User: The target is a Deinococcus peroxiredoxin of the Ohr subfamily, or possibly one domain of it. Where does this 76-residue minibinder sit?

Target sequence: MTQELKPLFTATSLVTGGRSGDLQLGRDRTPLTLRPARTRRAGTDPEELFAAGYAACYLSALNEVADARRVRVSGAQALGQVTLNVTDAGEYILSVALHVYLPDVAHDEALDLMRAAHAVCPYSHAVRGNIEVTLVAADAPLS

Starting binder: SLLAELRKQYSKVVVLSANLGLLPTKKGLQERYFVVVRVVHKEAEDPDYEEWLTVAFKTKAERDAFAAEVRAANAQ

Predicted structure:
């Protein structure tokens, strides 16, 4: 079975130095500093960038699912958390928790929307069968 | 206890929330009871650098007991 891909668009980002370095983010070349986690230095890291991309993509997928179901999700928020783990074999692997706040949506419906968003989100598709992704329904606005 | 194990690594463990959610299992995503805790790693250079941990429980009673244990420990 052959699956053909039809490209919609391509995004680009440039990094120098790695975890202690510089990032030119996207087409606008937005400058960010890269620094190790848990330090006093200002900046970001690869896990924060993965979390931001995933949360944004996931929330867009959720909005699309909600629109298709005619469910109003005004004010929805997604907070992404990415953990860097090491296996017993010494391999590094990510795990993800996505916290979703859906004002005015009952919890059962929220979980249903979150399942459906996870089924269609491109980031979810990219990691399916490989890393753990946990979805948490938040009861209050995220900060 | 789970709290005792967490305190080996974290200088601060505070309940942020108790939630419902979906945990990946062999059978797909399953509903679980979560406690979200804010923690500060003992090795962090910035003591204000907080992380969130999500802890899953199969029953509401187990989740609520853990949340109560953490809250009780912090009230002393």
């Amino acid at each position: 079975m052959t699956q053909e891909l039809k490209p919609l668009f391509t995004a680009t980002s440039l990094v120098t130095g790695g975890r202690s370095g510089d990032l030119q983010l996207g087409r606008d070349r937005t400058p960010l500093t890269l620094r190790p986690a848990r330090t006093r230095r200002a900046g970001t890291d690869p896990e924060e960038l993965f979390a931001a991309g995933y949360a944004a993509c996931y929330l867009s997928a959720l909005n699309e699912v909600a629109d298709a179901r005619r469910v109003r999700v005004s004010g929805a928020q997604a907070l992404g958390q990415v953990t860097l783990n090491v296996t017993d074999a010494g391999e590094y692997i990510l795990s993800v928790a996505l916290h979703v706040y859906l004002p005015d949506v009952a919890h059962d419906e929220a979980l249903d929307l979150m399942r459906a968003a996870h089924a269609v989100c491109p980031y979810s598709h990219a990691v399916r069968g490989n890393i753990e992704v946990t979805l948490v329904a938040a009861d209050a606005p995220l900060s | 206890s789970l709290l005792a194990e967490l305190r080996k690594q974290y200088s601060k463990v505070v309940v942020l929330s108790a939630n419902l959610g979906l945990l990946p299992t062999k059978k797909g995503l399953q509903e679980r009871y979560f406690v979200v805790v804010r923690v500060v790693h003992k090795e962090a250079e910035d003591p204000d650098y907080e992380e969130w941990l999500t802890v899953a429980f199969k029953t509401k009673a187990e989740r609520d007991a853990f949340a109560a244990e953490v809250r009780a420990a912090n009230a002393q």

Advisor: Its first strand pairs with the target strand running from Val133 to Ala137, beside a helix bearing His107, Leu111 and Arg115. Other binder residues reach the target's sheet around Gln81 and His99, and its loop around Arg38. All structures and outcomes here are computed predictions, with no binding measured.

User: In the first round, does F34L leave the target bound more firmly than the starting design does?

Advisor: No, less firmly, by prediction. The binder's Phe34, on its second strand, lies across target Thr134 and Val136, while leucine reaches only Val136. The broad ring probably covers this surface better. The salt bridge from binder Glu51 to target Arg38 also disappears.

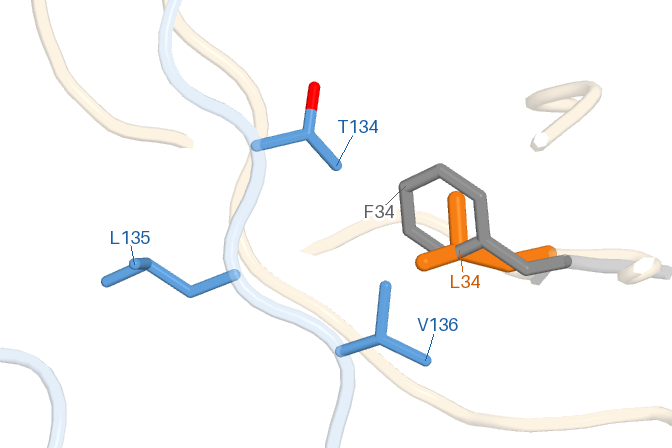
F34L near target Thr134, Leu135 and Val136, with the old side chain gray, the new one orange and target residues blue. In every panel, a dashed line is a polar contact in that particular model; only those that persist from model to model count as bonds in the text.

User: Would L20V, E31Y and Y49R together disrupt binding?

Advisor: No, they enhance predicted binding, and this becomes the running best. Binder Val20 keeps leucine's contact with target His107 and its backbone hydrogen bond to Ala137. Binder Tyr31 meets target Leu111, plausibly a better match than charged glutamate. Binder Arg49 gives up tyrosine's contact with target Arg38 and sits near the like-charged Arg35. Elsewhere, binder Thr54 gains hydrogen bonds to target Gln81 and His99. No single mutation can take the credit.

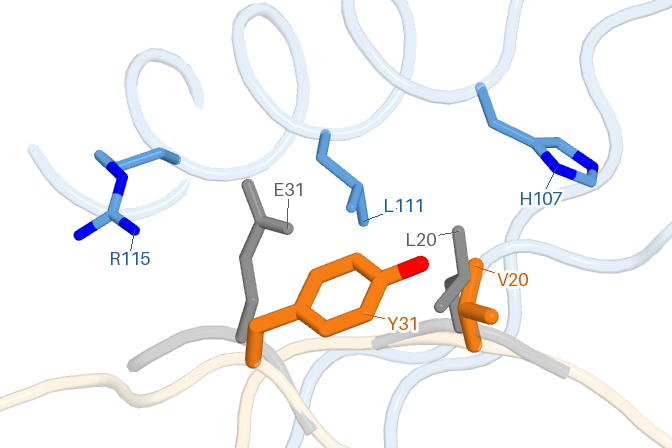
L20V and E31Y with target His107, Leu111 and Arg115.

User: Is binding gained or reduced with P24I?

Advisor: Sharply reduced, in the prediction. The binder's Pro24, on the first strand, rests against target Glu132, Val133 and Thr134. Isoleucine instead meets His118, Val133 and Leu135, and adds a backbone hydrogen bond to Val133. Those contacts don't explain the loss, though proline's rigidity may help shape the strand.

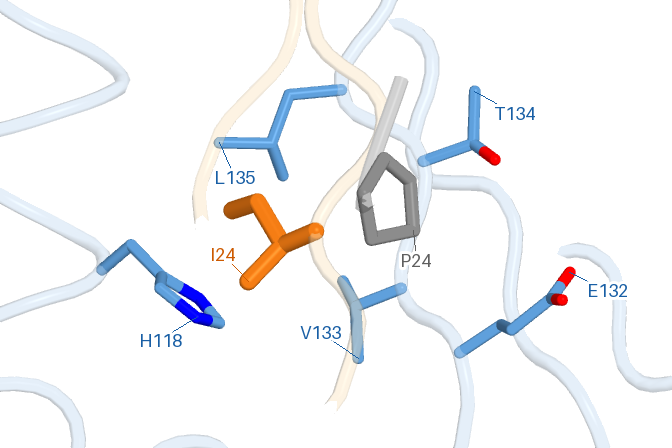
P24I with target His118 and Glu132 through Leu135.

User: Is the Y31N variant worth pursuing for binding?

Advisor: No, it is predicted to bind worse. On the binder's second strand, Asn31 trades tyrosine's contact with target Leu111 for a hydrogen bond to Arg115, and binder Thr54 loses its bonds to the target's sheet. Covering the leucine seems more valuable than this polar link.

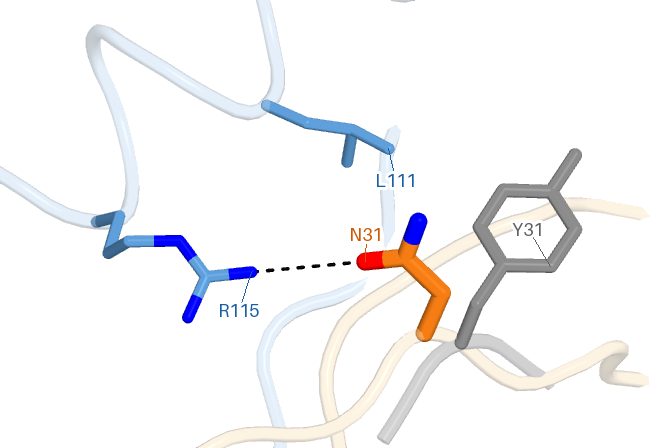
Y31N beside target Leu111 and Arg115.

User: I'm curious whether L22V, L29I and E51D leave the target bound more firmly than the running best does.

Advisor: No, far less firmly in the model, which cannot place the binder reliably. In the running best, binder Leu22 nestles among target Leu111, Arg115 and Leu135, binder Leu29 leans on Arg115, and binder Glu51 pairs with target Arg38. Shortening or rebranching these side chains could spoil any of those fits.

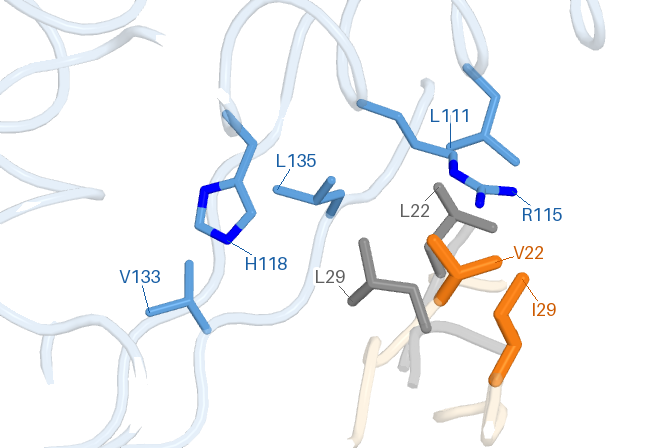
L22V and L29I with target Leu111, Arg115, His118, Val133 and Leu135.

User: Would F34Y disrupt binding?

Advisor: Yes, predicted binding is severely disrupted, and no dependable arrangement emerges. Tyrosine adds only a hydroxyl to the ring lying over target Thr134 and Val136. That group may lack room or a hydrogen-bond partner. Together with F34L, this suggests a spot suited to a ring with no polar tip.

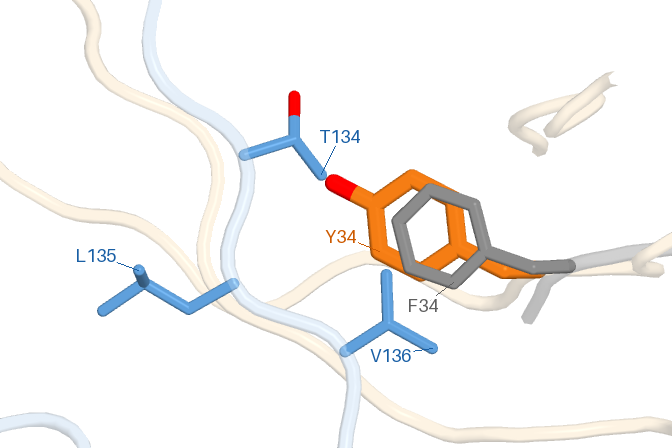
F34Y near target Thr134, Leu135 and Val136.

User: Is binding gained or reduced with A44S?

Advisor: Gained, according to the prediction, so Ser44 joins the running best. Alanine in this binder loop only grazes target Arg38, whereas serine settles against it. A small polar side chain plausibly suits the arginine's surroundings, although no new hydrogen bond appears.

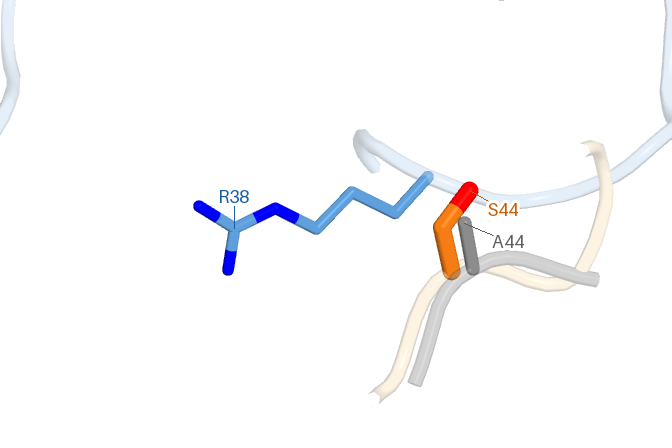
A44S beside target Arg38.

User: Is A18V worth pursuing?

Advisor: Not for binding, which is predicted to be about unchanged, so Ala18 stays. Either side chain on the binder's first strand merely brushes target Asp139, leaving the extra bulk little to do. Neighboring binder Asn19 regains a hydrogen bond to the backbone of target Ala137, without evident benefit.

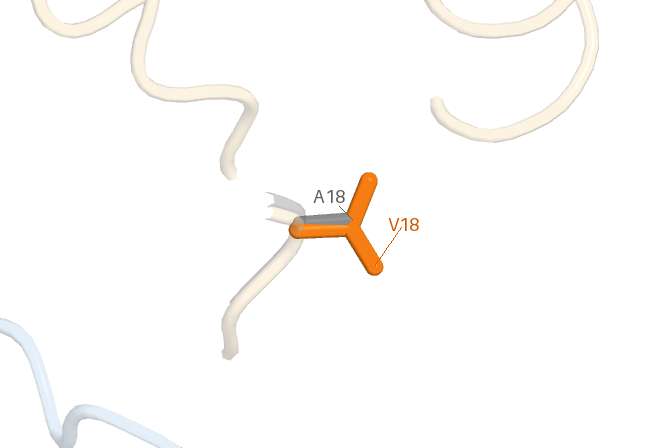
A18V, with no target residue close enough to draw.

User: Do V20L, L22I and L23W leave the target bound more firmly than the running best does?

Advisor: No, predicted binding is much weaker, with no trustworthy placement. All three lie on the binder's pairing strand. Leu20 was present at the start, so suspicion falls more on Ile22, which reshapes the side chain meeting target Leu111, Arg115 and Leu135, or on bulky Trp23, where leucine only skimmed target Thr134. Their effects can't be separated.

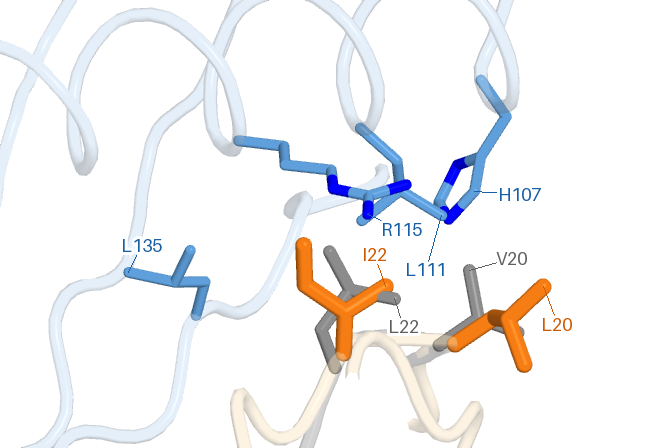
L22I and V20L with target His107, Leu111, Arg115 and Leu135.

User: Would H41I disrupt binding?

Advisor: Yes, the predicted binding suffers. Isoleucine on the binder's second strand still touches target Arg38, as histidine does. However, binder Ser44 loses that arginine, and binder Glu45 loses its hydrogen bonds to the backbone of target Arg38 and Arg40. Histidine may help keep the two loops aligned.

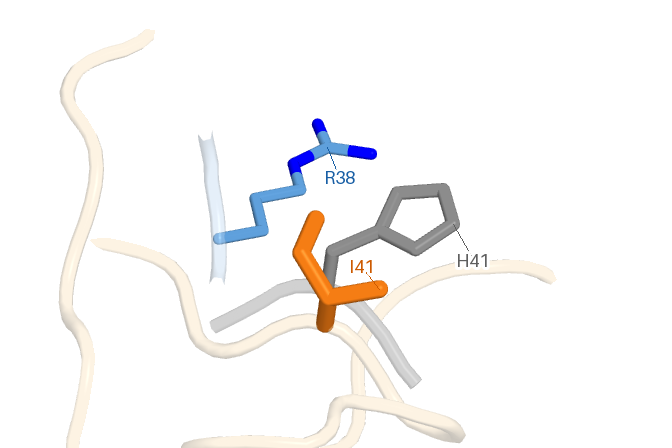
H41I beside target Arg38.

User: Is binding gained or reduced with E51K?

Advisor: Greatly reduced, by prediction. The binder's Glu51, on the third strand, forms a salt bridge with target Arg38, while lysine finds no lasting partner. Binder His41, Ser44 and Glu45 also lose their contacts with that arginine. Reversing the charge probably unsettles the whole cluster.

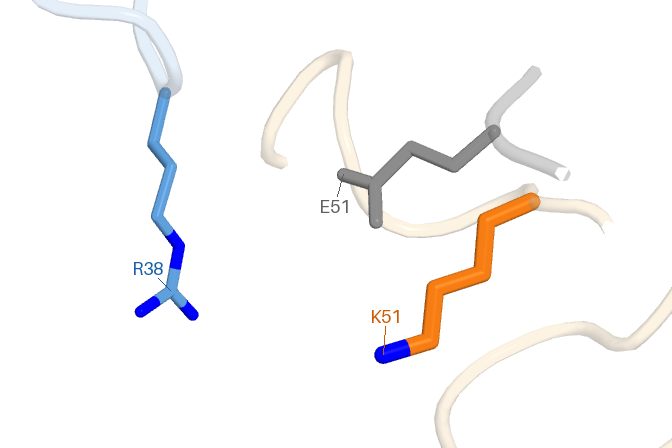
E51K with target Arg38.

User: Is the L22A variant worth pursuing for binding?

Advisor: No, it is expected to bind far worse, and its position on the target becomes uncertain. Alanine could still make the backbone hydrogen bond to target Leu135, but is too short to fill the space among Leu111, Arg115 and Leu135. This lone mutation points to the binder's leucine side chain as a hydrophobic anchor.

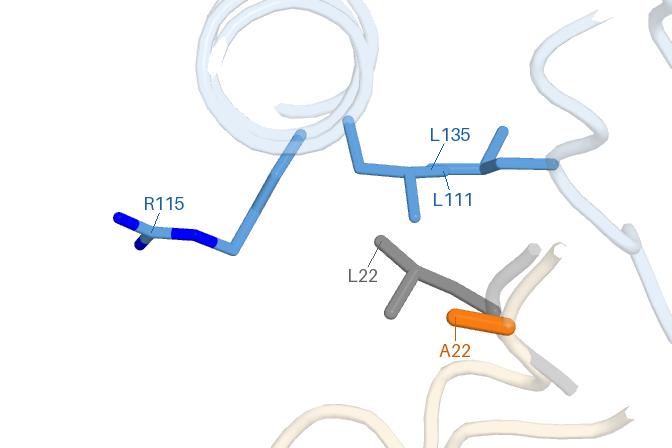
L22A with target Leu111, Arg115 and Leu135.

User: Do N19H, R38V and E51A give firmer binding than the running best?

Advisor: No, much less firm in the model, which settles on no convincing complex. Binder Asn19 had touched target Val136, while the binder's own Arg38 had no persistent target contact. Ala51 cannot make glutamate's salt bridge to the target's Arg38. That loss is a plausible cause given E51K, but the other mutations may contribute.

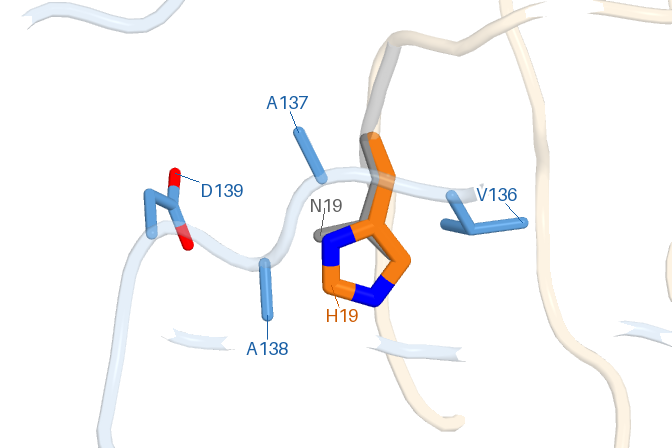
N19H near target Val136 through Asp139.

User: Would T54S disrupt binding?

Advisor: Yes, badly, the prediction says. The binder's Thr54, on the third strand, hydrogen-bonds to target Gln81 and His99 and also sits snugly against His99. Serine keeps only the bond to His99. Threonine's methyl group likely supplies packing and steadies the hydroxyl between its partners.

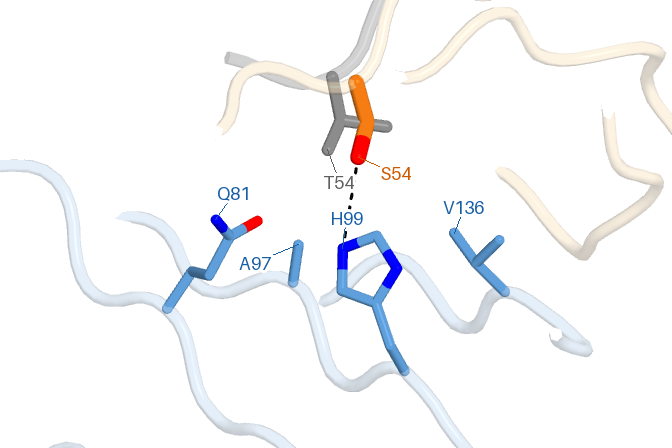
T54S with target Gln81, Ala97, His99 and Val136.

User: Is binding gained or reduced with L29V?

Advisor: Heavily reduced, as modelled. Valine on the binder's second strand still meets target Arg115, but binder Pro24 leaves target Glu132 and Val133 for His118, and binder Val20 loses target His107. Leucine's longer reach may keep the neighboring first strand properly seated.

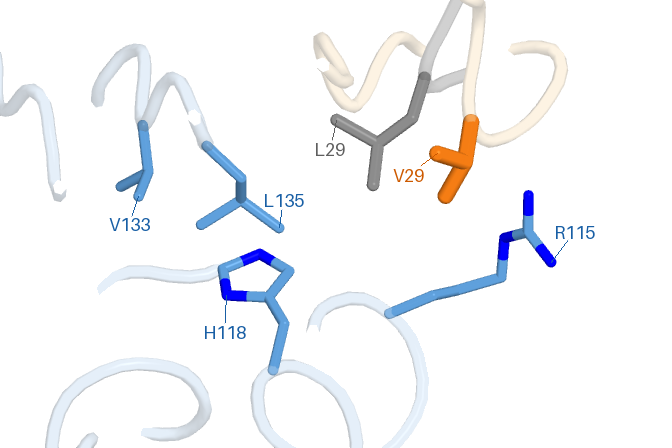
L29V with target Arg115, His118, Val133 and Leu135.

User: Is a variant with G21W, L22Q and L53H worth pursuing?

Advisor: No, predicted binding is far worse, and the binder has no clear placement. Its Gly21 lies close to target Leu111 and Leu135 through Ala137, where tryptophan probably cannot fit. Gln22 makes the hydrophobic anchor polar, and His53 replaces a leucine that only glances off target Gln81. The blame can't be assigned to one.

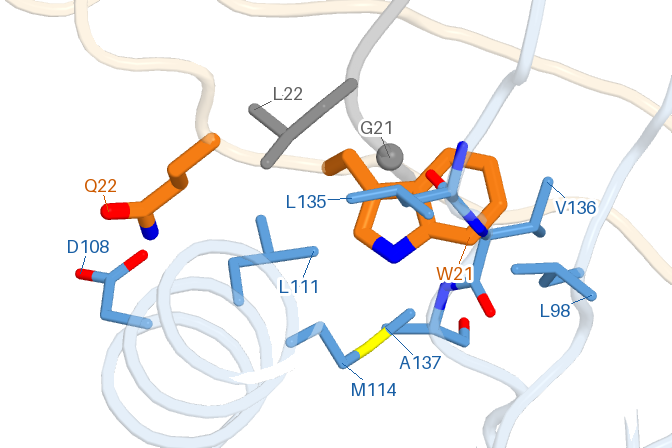
L22Q and G21W laid onto the earlier design's pose, with target Leu98, Asp108, Leu111, Met114 and Leu135 through Ala137.

User: Does R49Y leave the target bound more firmly than the running best does?

Advisor: Yes, more firmly by prediction, and it is carried forward. Arg49 in the binder's loop hydrogen-bonds to the backbone of target Arg41, but sits near the positive Arg35. Tyrosine rests against target Ala37 and Arg38, probably adding packing while relieving repulsion. This restores the starting residue, suggesting that the second round's gain came from L20V, E31Y or both.

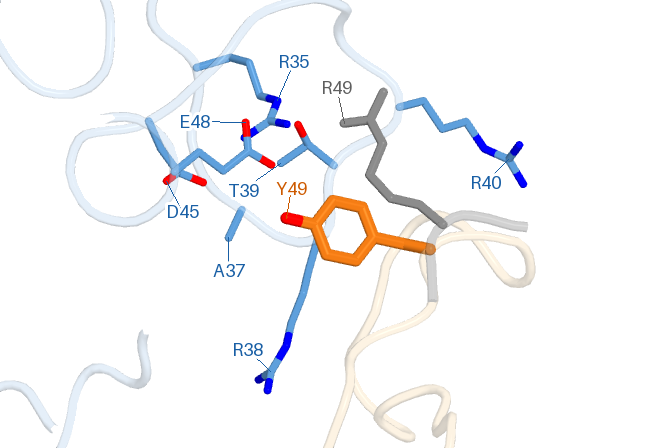
R49Y with target Arg35, Ala37 through Arg40, Asp45 and Glu48.

User: Would Y49W disrupt binding?

Advisor: No, predicted binding looks undisturbed, and Tyr49 stays. Tryptophan keeps the contacts with target Ala37 and Arg38 and extends to Arg35 and Thr39. Either uncharged ring seems to suit this loop, with no clear reward for the larger one.

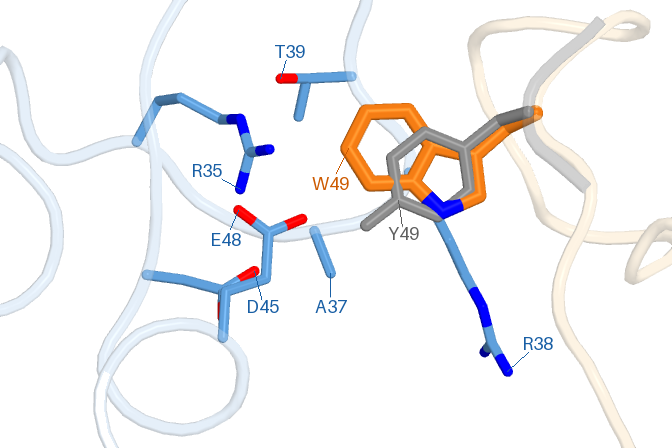
Y49W with target Arg35, Ala37 through Thr39, Asp45 and Glu48.

User: Which design is best overall?

Advisor: The one from round 17, which differs from the start by L20V, E31Y and A44S. Its predicted binding is far better than the starting design's, and its interface is modelled with confidence.

Final binder: SLLAELRKQYSKVVVLSANVGLLPTKKGLQYRYFVVVRVVHKESEDPDYEEWLTVAFKTKAERDAFAAEVRAANAQ

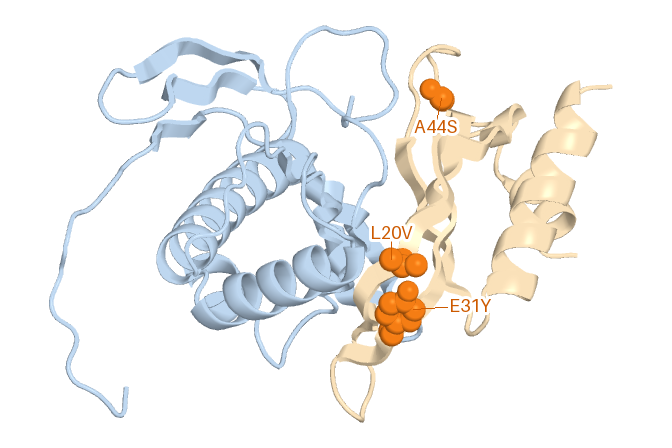
The final complex, with the target pale blue, the binder pale orange and side chains that differ from the start as orange spheres.

User: What does this target want from a binder?

Advisor: The predictions favor a strand paired with the target's through backbone hydrogen bonds, from binder Val20 to target Ala137 and binder Leu22 to target Leu135. Around it, they favor closely fitted side chains on the binder: leucine at 22 and 29 against target Arg115, proline at 24, tyrosine at 31 over target Leu111, and phenylalanine at 34 across target Thr134 and Val136. Binder Thr54 offers both a hydroxyl and a methyl to the target's sheet at Gln81 and His99. Binder Trp52 lies there too, though it is never varied.

At the target's Arg38 loop, the predictions favor a binder with glutamate at 51, histidine at 41, serine at 44 and an aromatic ring at 49. They disfavor positive charge at 49 or 51, shorter side chains at 22, 29 or 54, and a hydroxyl on the ring at 34. Extra contacts alone are no guide, since the fit of the whole interface appears to matter more.